Mutations in a minibinder against a bacterial metal-binding protein

Target, a bacterial metal-binding protein or one domain of it: MYRTRRYSADISIGKYLDEYVDVPKFLELCQACPNYNRKWSCPPYDFGPEDYWNKYEKMHIIGTKIIFDEEVIGRKYPSEETNNIVKTVIRQEQSVLLDELLGLEEKYAGSIGLAAGSCNICENCTRPYGNACNHADKLRYSIESLGGDVEKTVKKLLGLELQWMREGNLPEYFLLVNALLTPS

Starting minibinder: MRKRFSEMTDEEKLERLKKTAKALYYLENGPYSLIGKPELEEMQNMSLEELVDALDRYYPEFNFRERLRQ

In silico complex, binder last:
Amino acid sequence: MYRTRRYSADISIGKYLDEYVDVPKFLELCQACPNYNRKWSCPPYDFGPEDYWNKYEKMHIIGTKIIFDEEVIGRKYPSEETNNIVKTVIRQEQSVLLDELLGLEEKYAGSIGLAAGSCNICENCTRPYGNACNHADKLRYSIESLGGDVEKTVKKLLGLELQWMREGNLPEYFLLVNALLTPS
Amino acid sequence: MRKRFSEMTDEEKLERLKKTAKALYYLENGPYSLIGKPELEEMQNMSLEELVDALDRYYPEFNFRERLRQ
């Protein structure tokens, strides 16, 4: 059905903040996103994203390439069934990666994982209803939700390109980008 | 804090959805992005009906046509 390949890089938080983070730009984009104020992993926040980054000193970036077999993908304007298969795989791989990061947090005291994309633990997030998160122990922010430029990150640090749909064709691969932030 | 879609004119809805298309282009970093730069540029010149159809095709999970009724 599909396969995965992993890529990684390391960078100091100071350099990442200087060269890859633009909080005002990404918060403005988030205000126009459907998830704004509707997911606990998305803004608005009661903290400053720069302060969040500055709690850590090192960043380990993990890129996961998901490559579907051509018999699954490679059709113009994929069917609803094909789209559902792709979304299901991506959601499953996001969950696997989150679990791996939670395990690393237990191994490396004071570290925190960053998720690939907005939180998808619940089918319906509690935030729009004014209720606390039911999975606060697993809730993680993404690089982009904290103002990080994921496209620049993967291009410069992993040598990878994000691929998007063009003229109705699904991309040859999908890319999930996670990180582990460590205090030292 | 944000004006409801039901309180917007069609022109306001269109301008809001053009911003949303741009946000999705930049914020869908790797997992499942269906909007490329050429599609984003074409979307900036669409009518409201055309843009709603395009966004629901690319991001059906958000149900934009339904959101416009709220």

Every structure here is predicted, and every statement about binding is inferred from those predictions rather than measured.

1. The starting design is the first template, to be replaced only by a variant that outperforms it. The mutation L27->H alters a leucine in the binder's first helix that rests against target F26, L29, C30 and C33. Predicted affinity is about the same, and the template stays. Of that hydrophobic patch, histidine keeps only C33. The binder shifts, its Y25 leaving target W164 while its P31 reaches target L162 and its K37 pairs with target E151, which may offset the loss.

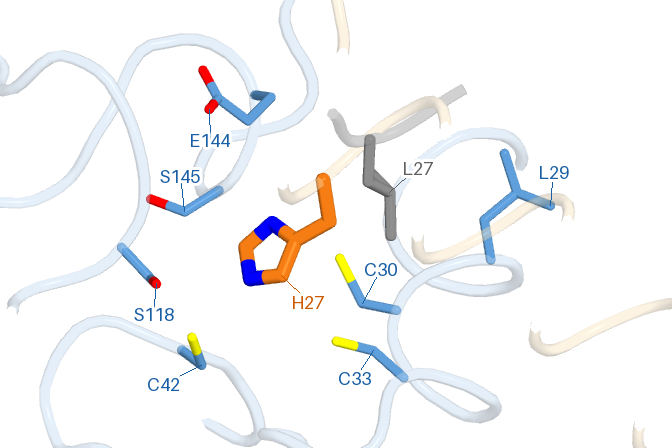
L27->H near target L29, C30 and C33, with the old side chain gray, the new one orange and target residues blue. Only one of the repeated predictions is pictured each time, with dashes for its possible hydrogen bonds; the text counts only contacts that most of the models share.

2. This variant combines N29->V, at the end of the first helix, with S33->V and G36->W in the following loop. The old residues only graze the target: N29 at E151 and L162, S33 at Q163, and G36 at W164 and M165. The model finds binding about as likely as before, so none is kept. Binder V29 now meets target V150, E151 and L162, V33 meets target W164, and W36 meets target R166. The added contact brings no evident benefit.

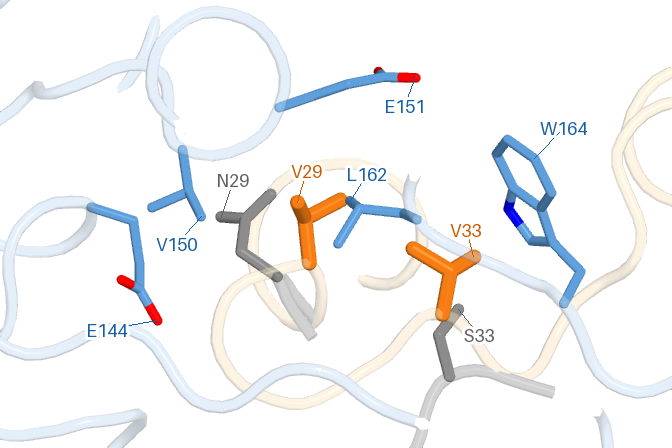
S33->V and N29->V beside target V150, E151, L162 and W164.

3. The mutations are K22->H, A23->R, Y32->Q and F62->Y. In the first helix, K22 brushes target L29 and A23 nestles against target L29, A32 and C33; in the loops, Y32 lies on target I90 and F174, and F62 on target P34 and N35. The variant is far less likely to bind, by the model, and is dropped. It cannot be placed reliably on the target. Arginine may overfill the alanine's site, and glutamine may suit a hydrophobic surface poorly, but their effects cannot be separated.

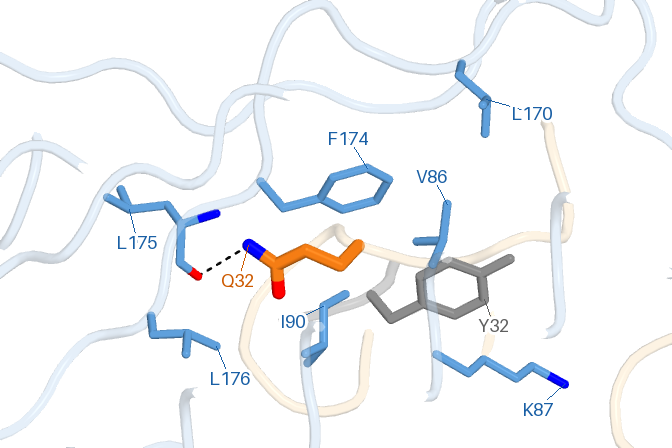
Y32->Q near target V86, K87, I90 and F174.

4. Next come R2->H, A23->I and F62->H. Binder R2 hydrogen-bonds to the backbone of target Q31, A23 sits against target L29, A32 and C33, and F62 covers target P34 and N35. Predicted affinity is much lower, and the template is unchanged. The binding mode is again uncertain. Like variant 3, this one enlarges position 23 and makes position 62 more polar, so crowding at the first is a plausible cause but not an isolated one.

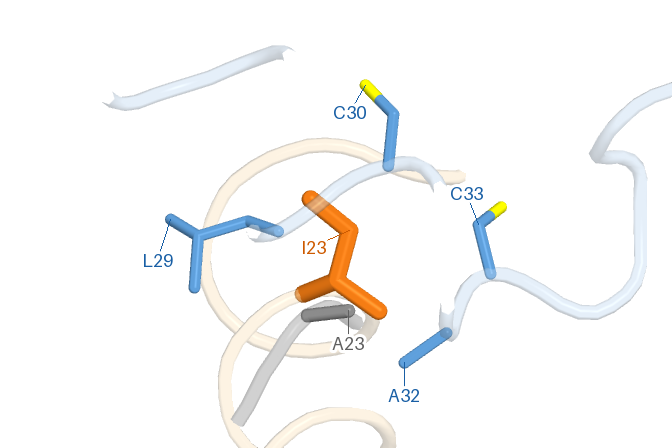
A23->I beside target L29, C30, A32 and C33.

5. Here A23->S and Y25->Q accompany P38->K and F62->L. A23 faces target L29, A32 and C33, Y25 touches target W164, F62 touches target P34 and N35, and P38, in the second helix, has no regular partner. Predicted affinity barely moves, and the mutations are set aside. Serine hydrogen-bonds to the backbone of target L29 and C33, suggesting that position 23 accepts polarity if the side chain is small. Binder Q25 retains target W164, L62 retains target P34, and K38 forms a salt bridge with target E167.

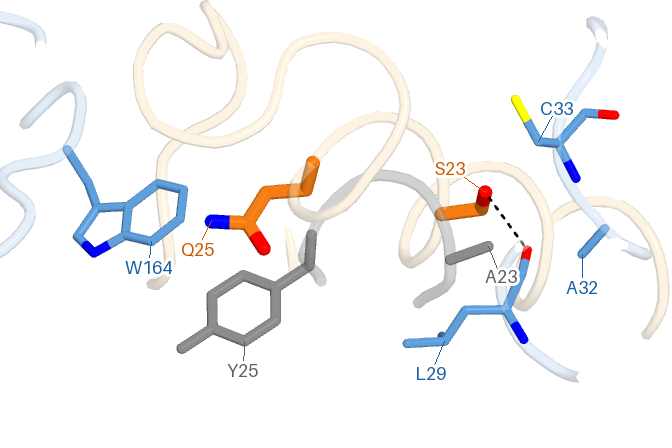
A23->S and Y25->Q with target L29, A32, C33 and W164.

6. The variant carries L24->P, P38->W, E39->I and R57->A. Only L24 makes firm contact, with target P34; E39 skims target M165, R57 skims target Y77, and P38 has no lasting contact. By the model, binding becomes far less likely, and the variant is discarded. No dependable complex emerges. Proline lacks the backbone NH that a helix needs, so L24->P may distort the first helix, although the other mutations could contribute.

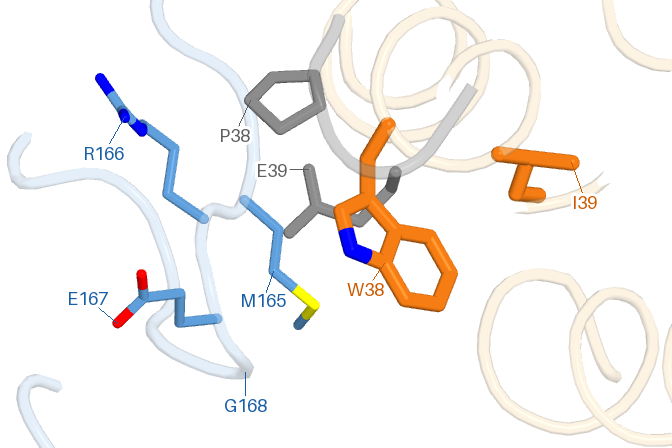
P38->W and E39->I near target M165, R166 and E167, with the variant laid onto the earlier design's pose.

7. Y26->H, L27->Y and Y58->H are made together. Binder Y26 leans on target L29, L27 on target F26, L29, C30 and C33, and Y58, in the third helix, on target M165. The predicted affinity matches that of the template, which is retained. In a shifted pose, Y27 covers much of the same patch, reaches target E144 and S145, and hydrogen-bonds to the backbone of target F26. Binder H26 touches target F26 and L29, and H58 makes a backbone hydrogen bond with target K87. Position 27 appears to have room for a larger ring.

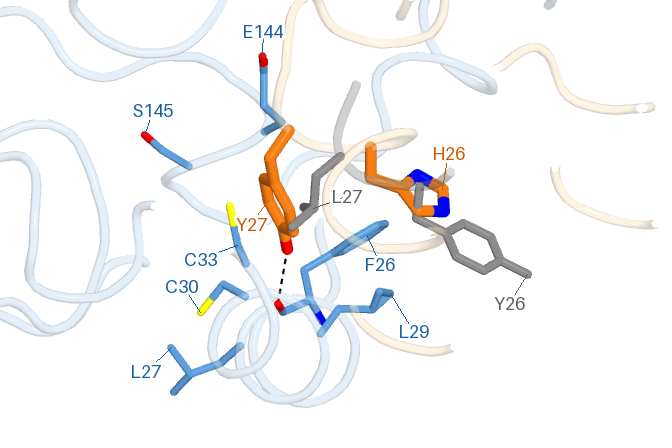
L27->Y and Y26->H among target F26, L29, C30, C33 and E144.

8. This set comprises K19->R, L27->E, N29->E and P60->F. L27 occupies the patch around target F26 and C30, while the others make glancing contacts: K19 with target A32, N29 with target E151 and L162, and P60 with target K87. A steep fall in predicted affinity rules the variant out. The model gives no trustworthy placement. One inference is that glutamate is costly to bury at 27 and is repelled at 29, given the nearby target E144 and E151.

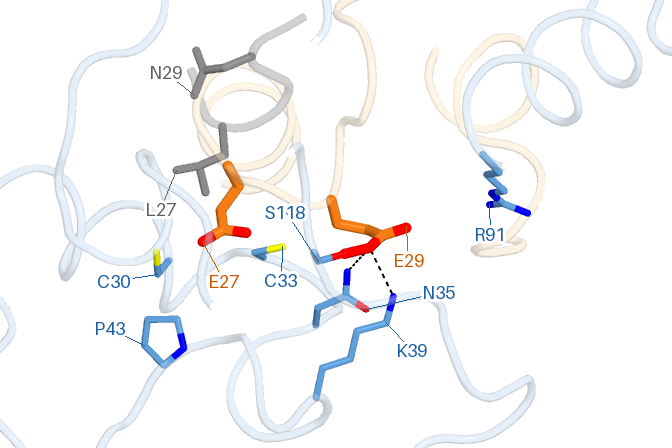
L27->E and N29->E, with target C30, C33, N35 and K39 among the residues drawn.

9. The mutations are R16->F, T20->L, P31->Y and E61->T. T20 hydrogen-bonds to the backbone of target A32 and touches target P34. P31 lightly contacts target A116, G117 and F174 to L176, E61 grazes target K87, and R16 has no steady partner. The model rates this variant far less likely to bind, so the template stands. With no reliable structure, the cause is open: leucine cannot make the threonine's side-chain hydrogen bond, and tyrosine may be awkward in the loop.

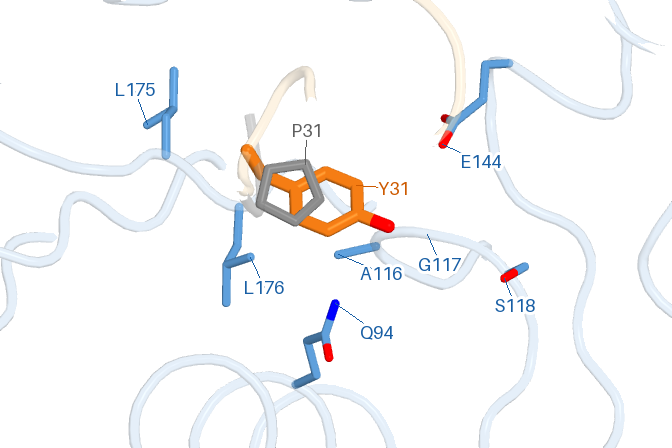
P31->Y near target A116, G117, L175 and L176.

10. S33->T, G36->L and E61->L alter loop residues that are only loosely engaged, with target Q163, target W164 and M165, and target K87, respectively. Predicted affinity is lower, and nothing carries forward. Binder L36 settles on target M165 and L61 on target K87, while T33 has no consistent contact. Removing a negative charge beside K87 may hurt. Bulk at 36 is an insufficient explanation, since tryptophan was tolerated in variant 2.

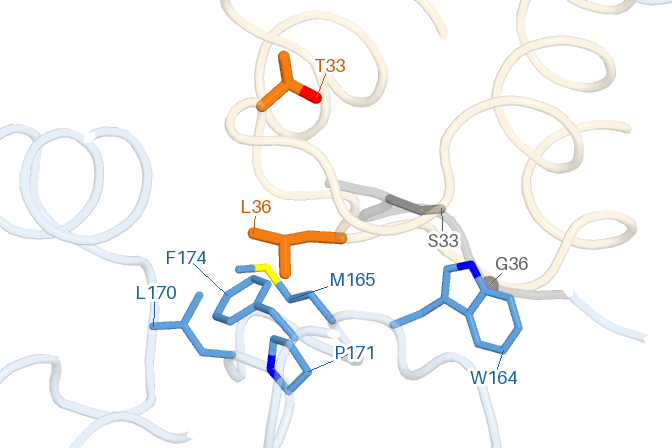
G36->L and S33->T near target W164, M165 and F174, with the old binder laid onto the new pose.

11. N29->F and S33->Y are joined by F62->L. N29 is at the edge of target E151 and L162, S33 at the edge of target Q163, and F62 lies on target P34 and N35. This variant is less likely to bind, by the model, and is not adopted. F29 reaches target V150 and L162, but Y33 finds no stable partner, L62 keeps only target P34, and binder Y32 loses target I90. Because F62->L was tolerated in variant 5, the new rings are the likelier cause, perhaps by displacing the loop.

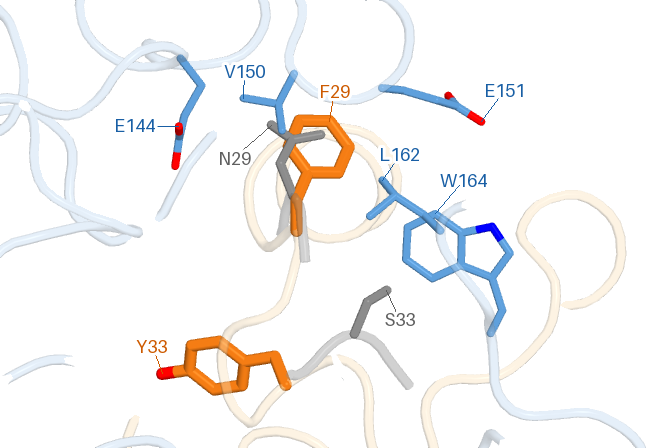
N29->F and S33->Y near target V150, E151, L162 and W164.

12. The variant combines K22->D, L27->F and F64->W. K22 brushes target L29, L27 contacts target F26, L29, C30 and C33, and F64, in the fourth helix, touches target P34. There is no clear change in predicted affinity, and the template remains. F27 keeps the leucine's partners and adds target E144, W64 stays on target P34, and D22 remains peripheral. As the binder shifts, its K37 pairs with target E151 and its P38 replaces Y25 on target W164, so the larger rings seem mainly to exchange contacts.

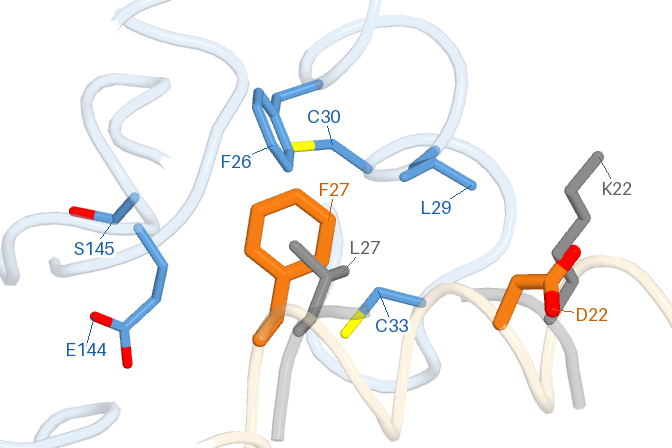
L27->F and K22->D beside target F26, L29, C30 and C33.

13. P31->R, S33->K and E61->D change loop residues in faint contact with the target: P31 around A116 and L175, S33 at Q163, and E61 at K87. Binding is about equally likely by the model, and the variant is left behind. Binder D61 forms salt bridges with target K87 and R91, and K33 lies along target L162 and W164. However, R31 has no persistent partner and binder Y32 loses target I90, so gains and losses may cancel.

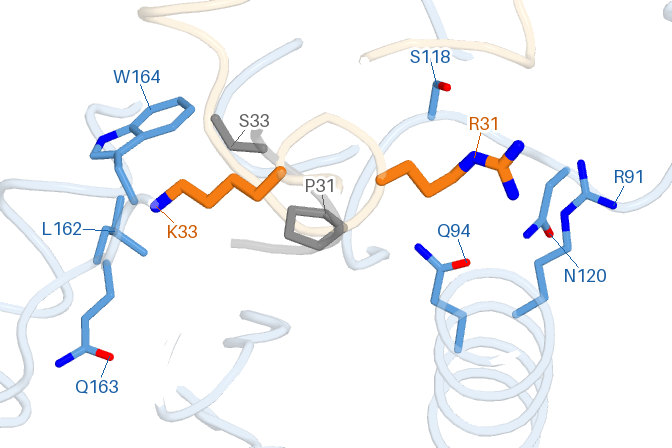
P31->R and S33->K near target R91, Q94, L162 and W164.

14. The single mutation G36->S adds a small side chain where the loop passes lightly over target W164 and M165. Predicted affinity is higher, and this variant becomes the template. Serine rests on target W164, binder L27 gains target E144, and binder T20 loses target P34. Binder S33 now also lies on target W164 and F174 and hydrogen-bonds to the backbone of target Q163 and M165. Replacing a flexible glycine probably helps seat the loop.

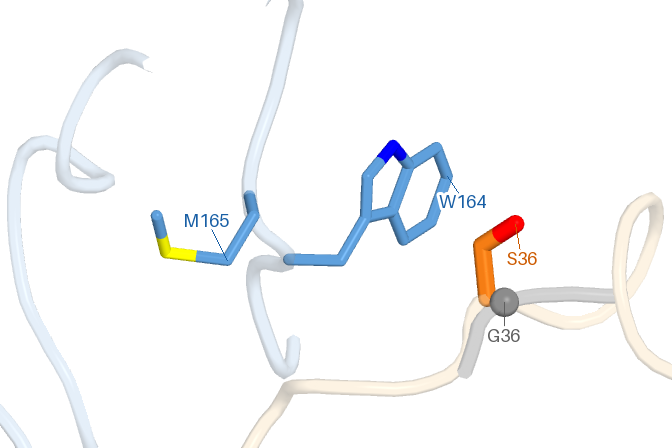
G36->S beside target W164 and M165.

15. On this template, R16->Q is combined with P31->H, Y32->I and S33->P. R16 has no steady contact, P31 grazes target L175, Y32 touches target I90, and S33 engages target Q163 to M165 and F174. The variant is more likely to bind, by the model, and takes over as the template. H31 meets target C33, I32 lies on target K87 and I90, P33 stays on target W164 and F174, and Q16 skims target A32. Binder R67 gains a hydrogen bond to the backbone of target P34. Proline may stiffen the loop in a fitting shape, but no single mutation can be credited.

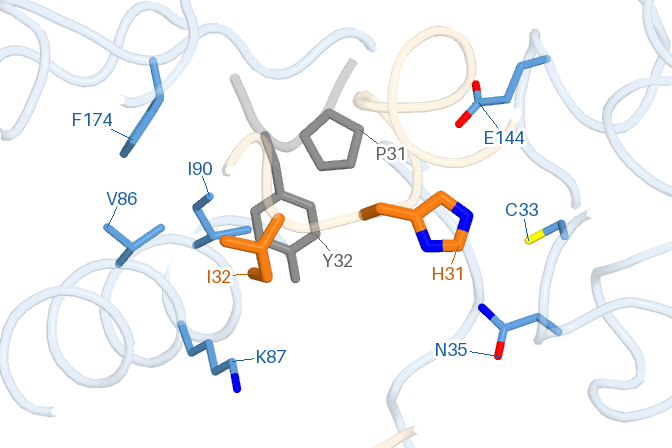
Y32->I and P31->H near target C33, K87, I90 and F174.

16. The next mutations are R2->K, H31->K, I32->L and P60->V. R2 bonds to the backbone of target Q31, H31 touches target C33, I32 touches target K87 and I90, and P60 brushes target K87. Predicted affinity drops, so variant 15 remains the template. K31 gains a salt bridge with target E144 and contact with target G117 and L176, but L32 only skims target I90 and F174, and K2 loses the hydrogen bond. Binder A23 also leaves target C33, and binder L27 leaves target F26. The new charge pair apparently fails to repay this loosening.

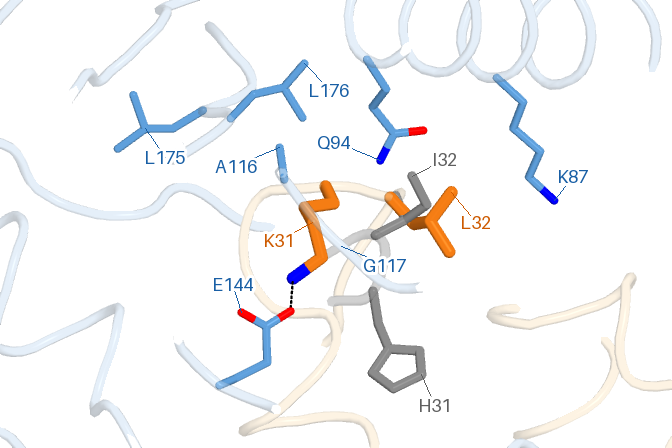
H31->K and I32->L near target K87, G117, E144 and L176, with the old binder laid onto the new pose.

17. Y26->W, made alone, enlarges a binder ring that leans on target L29. The model sees essentially no difference in the likelihood of binding, and the tyrosine stays. Tryptophan keeps target L29 and adds target K25, suggesting that extra aromatic surface is worth little here.

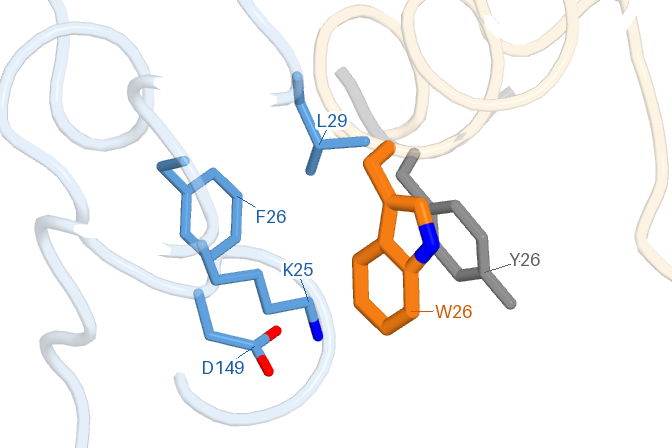
Y26->W beside target K25, F26 and L29.

18. This variant brings together Y26->E, N29->K and E39->L. Y26 touches target L29, N29 in this template lies against target A116 and E144, and E39 has no regular contact. Predicted affinity rises, and all three are carried forward. K29 runs along target L162 and W164 and forms a salt bridge with target E151. E26 keeps target L29, L39 remains unengaged, and binder I32 loses target K87. Lysine's nonpolar stem and charged tip suit this mixed surface and may explain the gain, though N29->K is not tested alone.

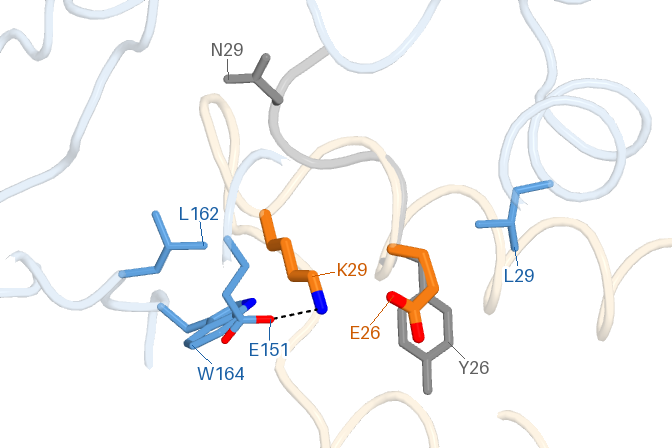
N29->K and Y26->E with target L29, E151, L162 and W164, the old binder laid onto the new pose.

The best design overall is variant 18, which carries R16->Q, Y26->E, N29->K, P31->H, Y32->I, S33->P, G36->S and E39->L. Its interface is confidently modelled, and its predicted affinity is far higher than that of the starting design.

Final minibinder: MRKRFSEMTDEEKLEQLKKTAKALYELEKGHIPLISKPLLEEMQNMSLEELVDALDRYYPEFNFRERLRQ

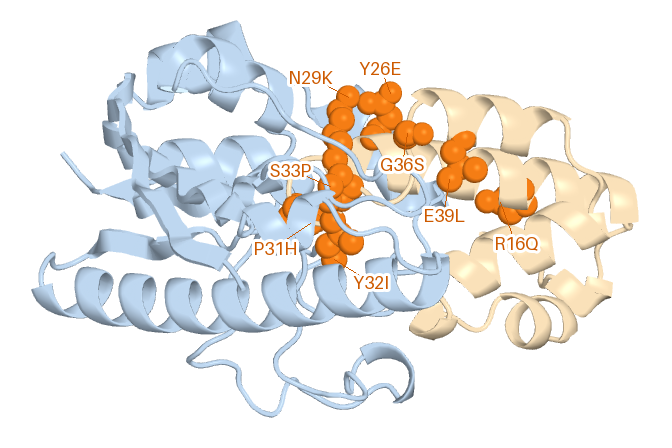
The final complex, with the target pale blue, the binder pale orange and side chains that differ from the start as orange spheres.

The predictions favor a first helix that fits closely against the target's F26 to P34 stretch. That means a hydrogen-bonding threonine at binder position 20, a small residue at 23 and leucine at 27, where rings are tolerated without gain. Binder L24, F62 and F64 supply hydrophobic cover for target P34, whereas position 26 accepts varied side chains.

The favorable mutations cluster in and just before the following loop. The model prefers lysine at binder position 29 for target E151, histidine at 31, which ends up hydrogen-bonded to target E144, and isoleucine at 32 for target I90. Proline at 33 and serine at 36 both rest on target W164, and an acidic residue at 61 complements target K87. Among these preferences, only the benefit of serine at 36 is shown in isolation.

On the evidence of combined mutations, the predictions disfavor bulk at 23, proline within the first helix, negative charge at 27 and 29, large rings at 29 and 33, and polar rings at 62. Added contacts or salt bridges often bring no predicted gain, particularly when the existing hydrophobic fit loosens.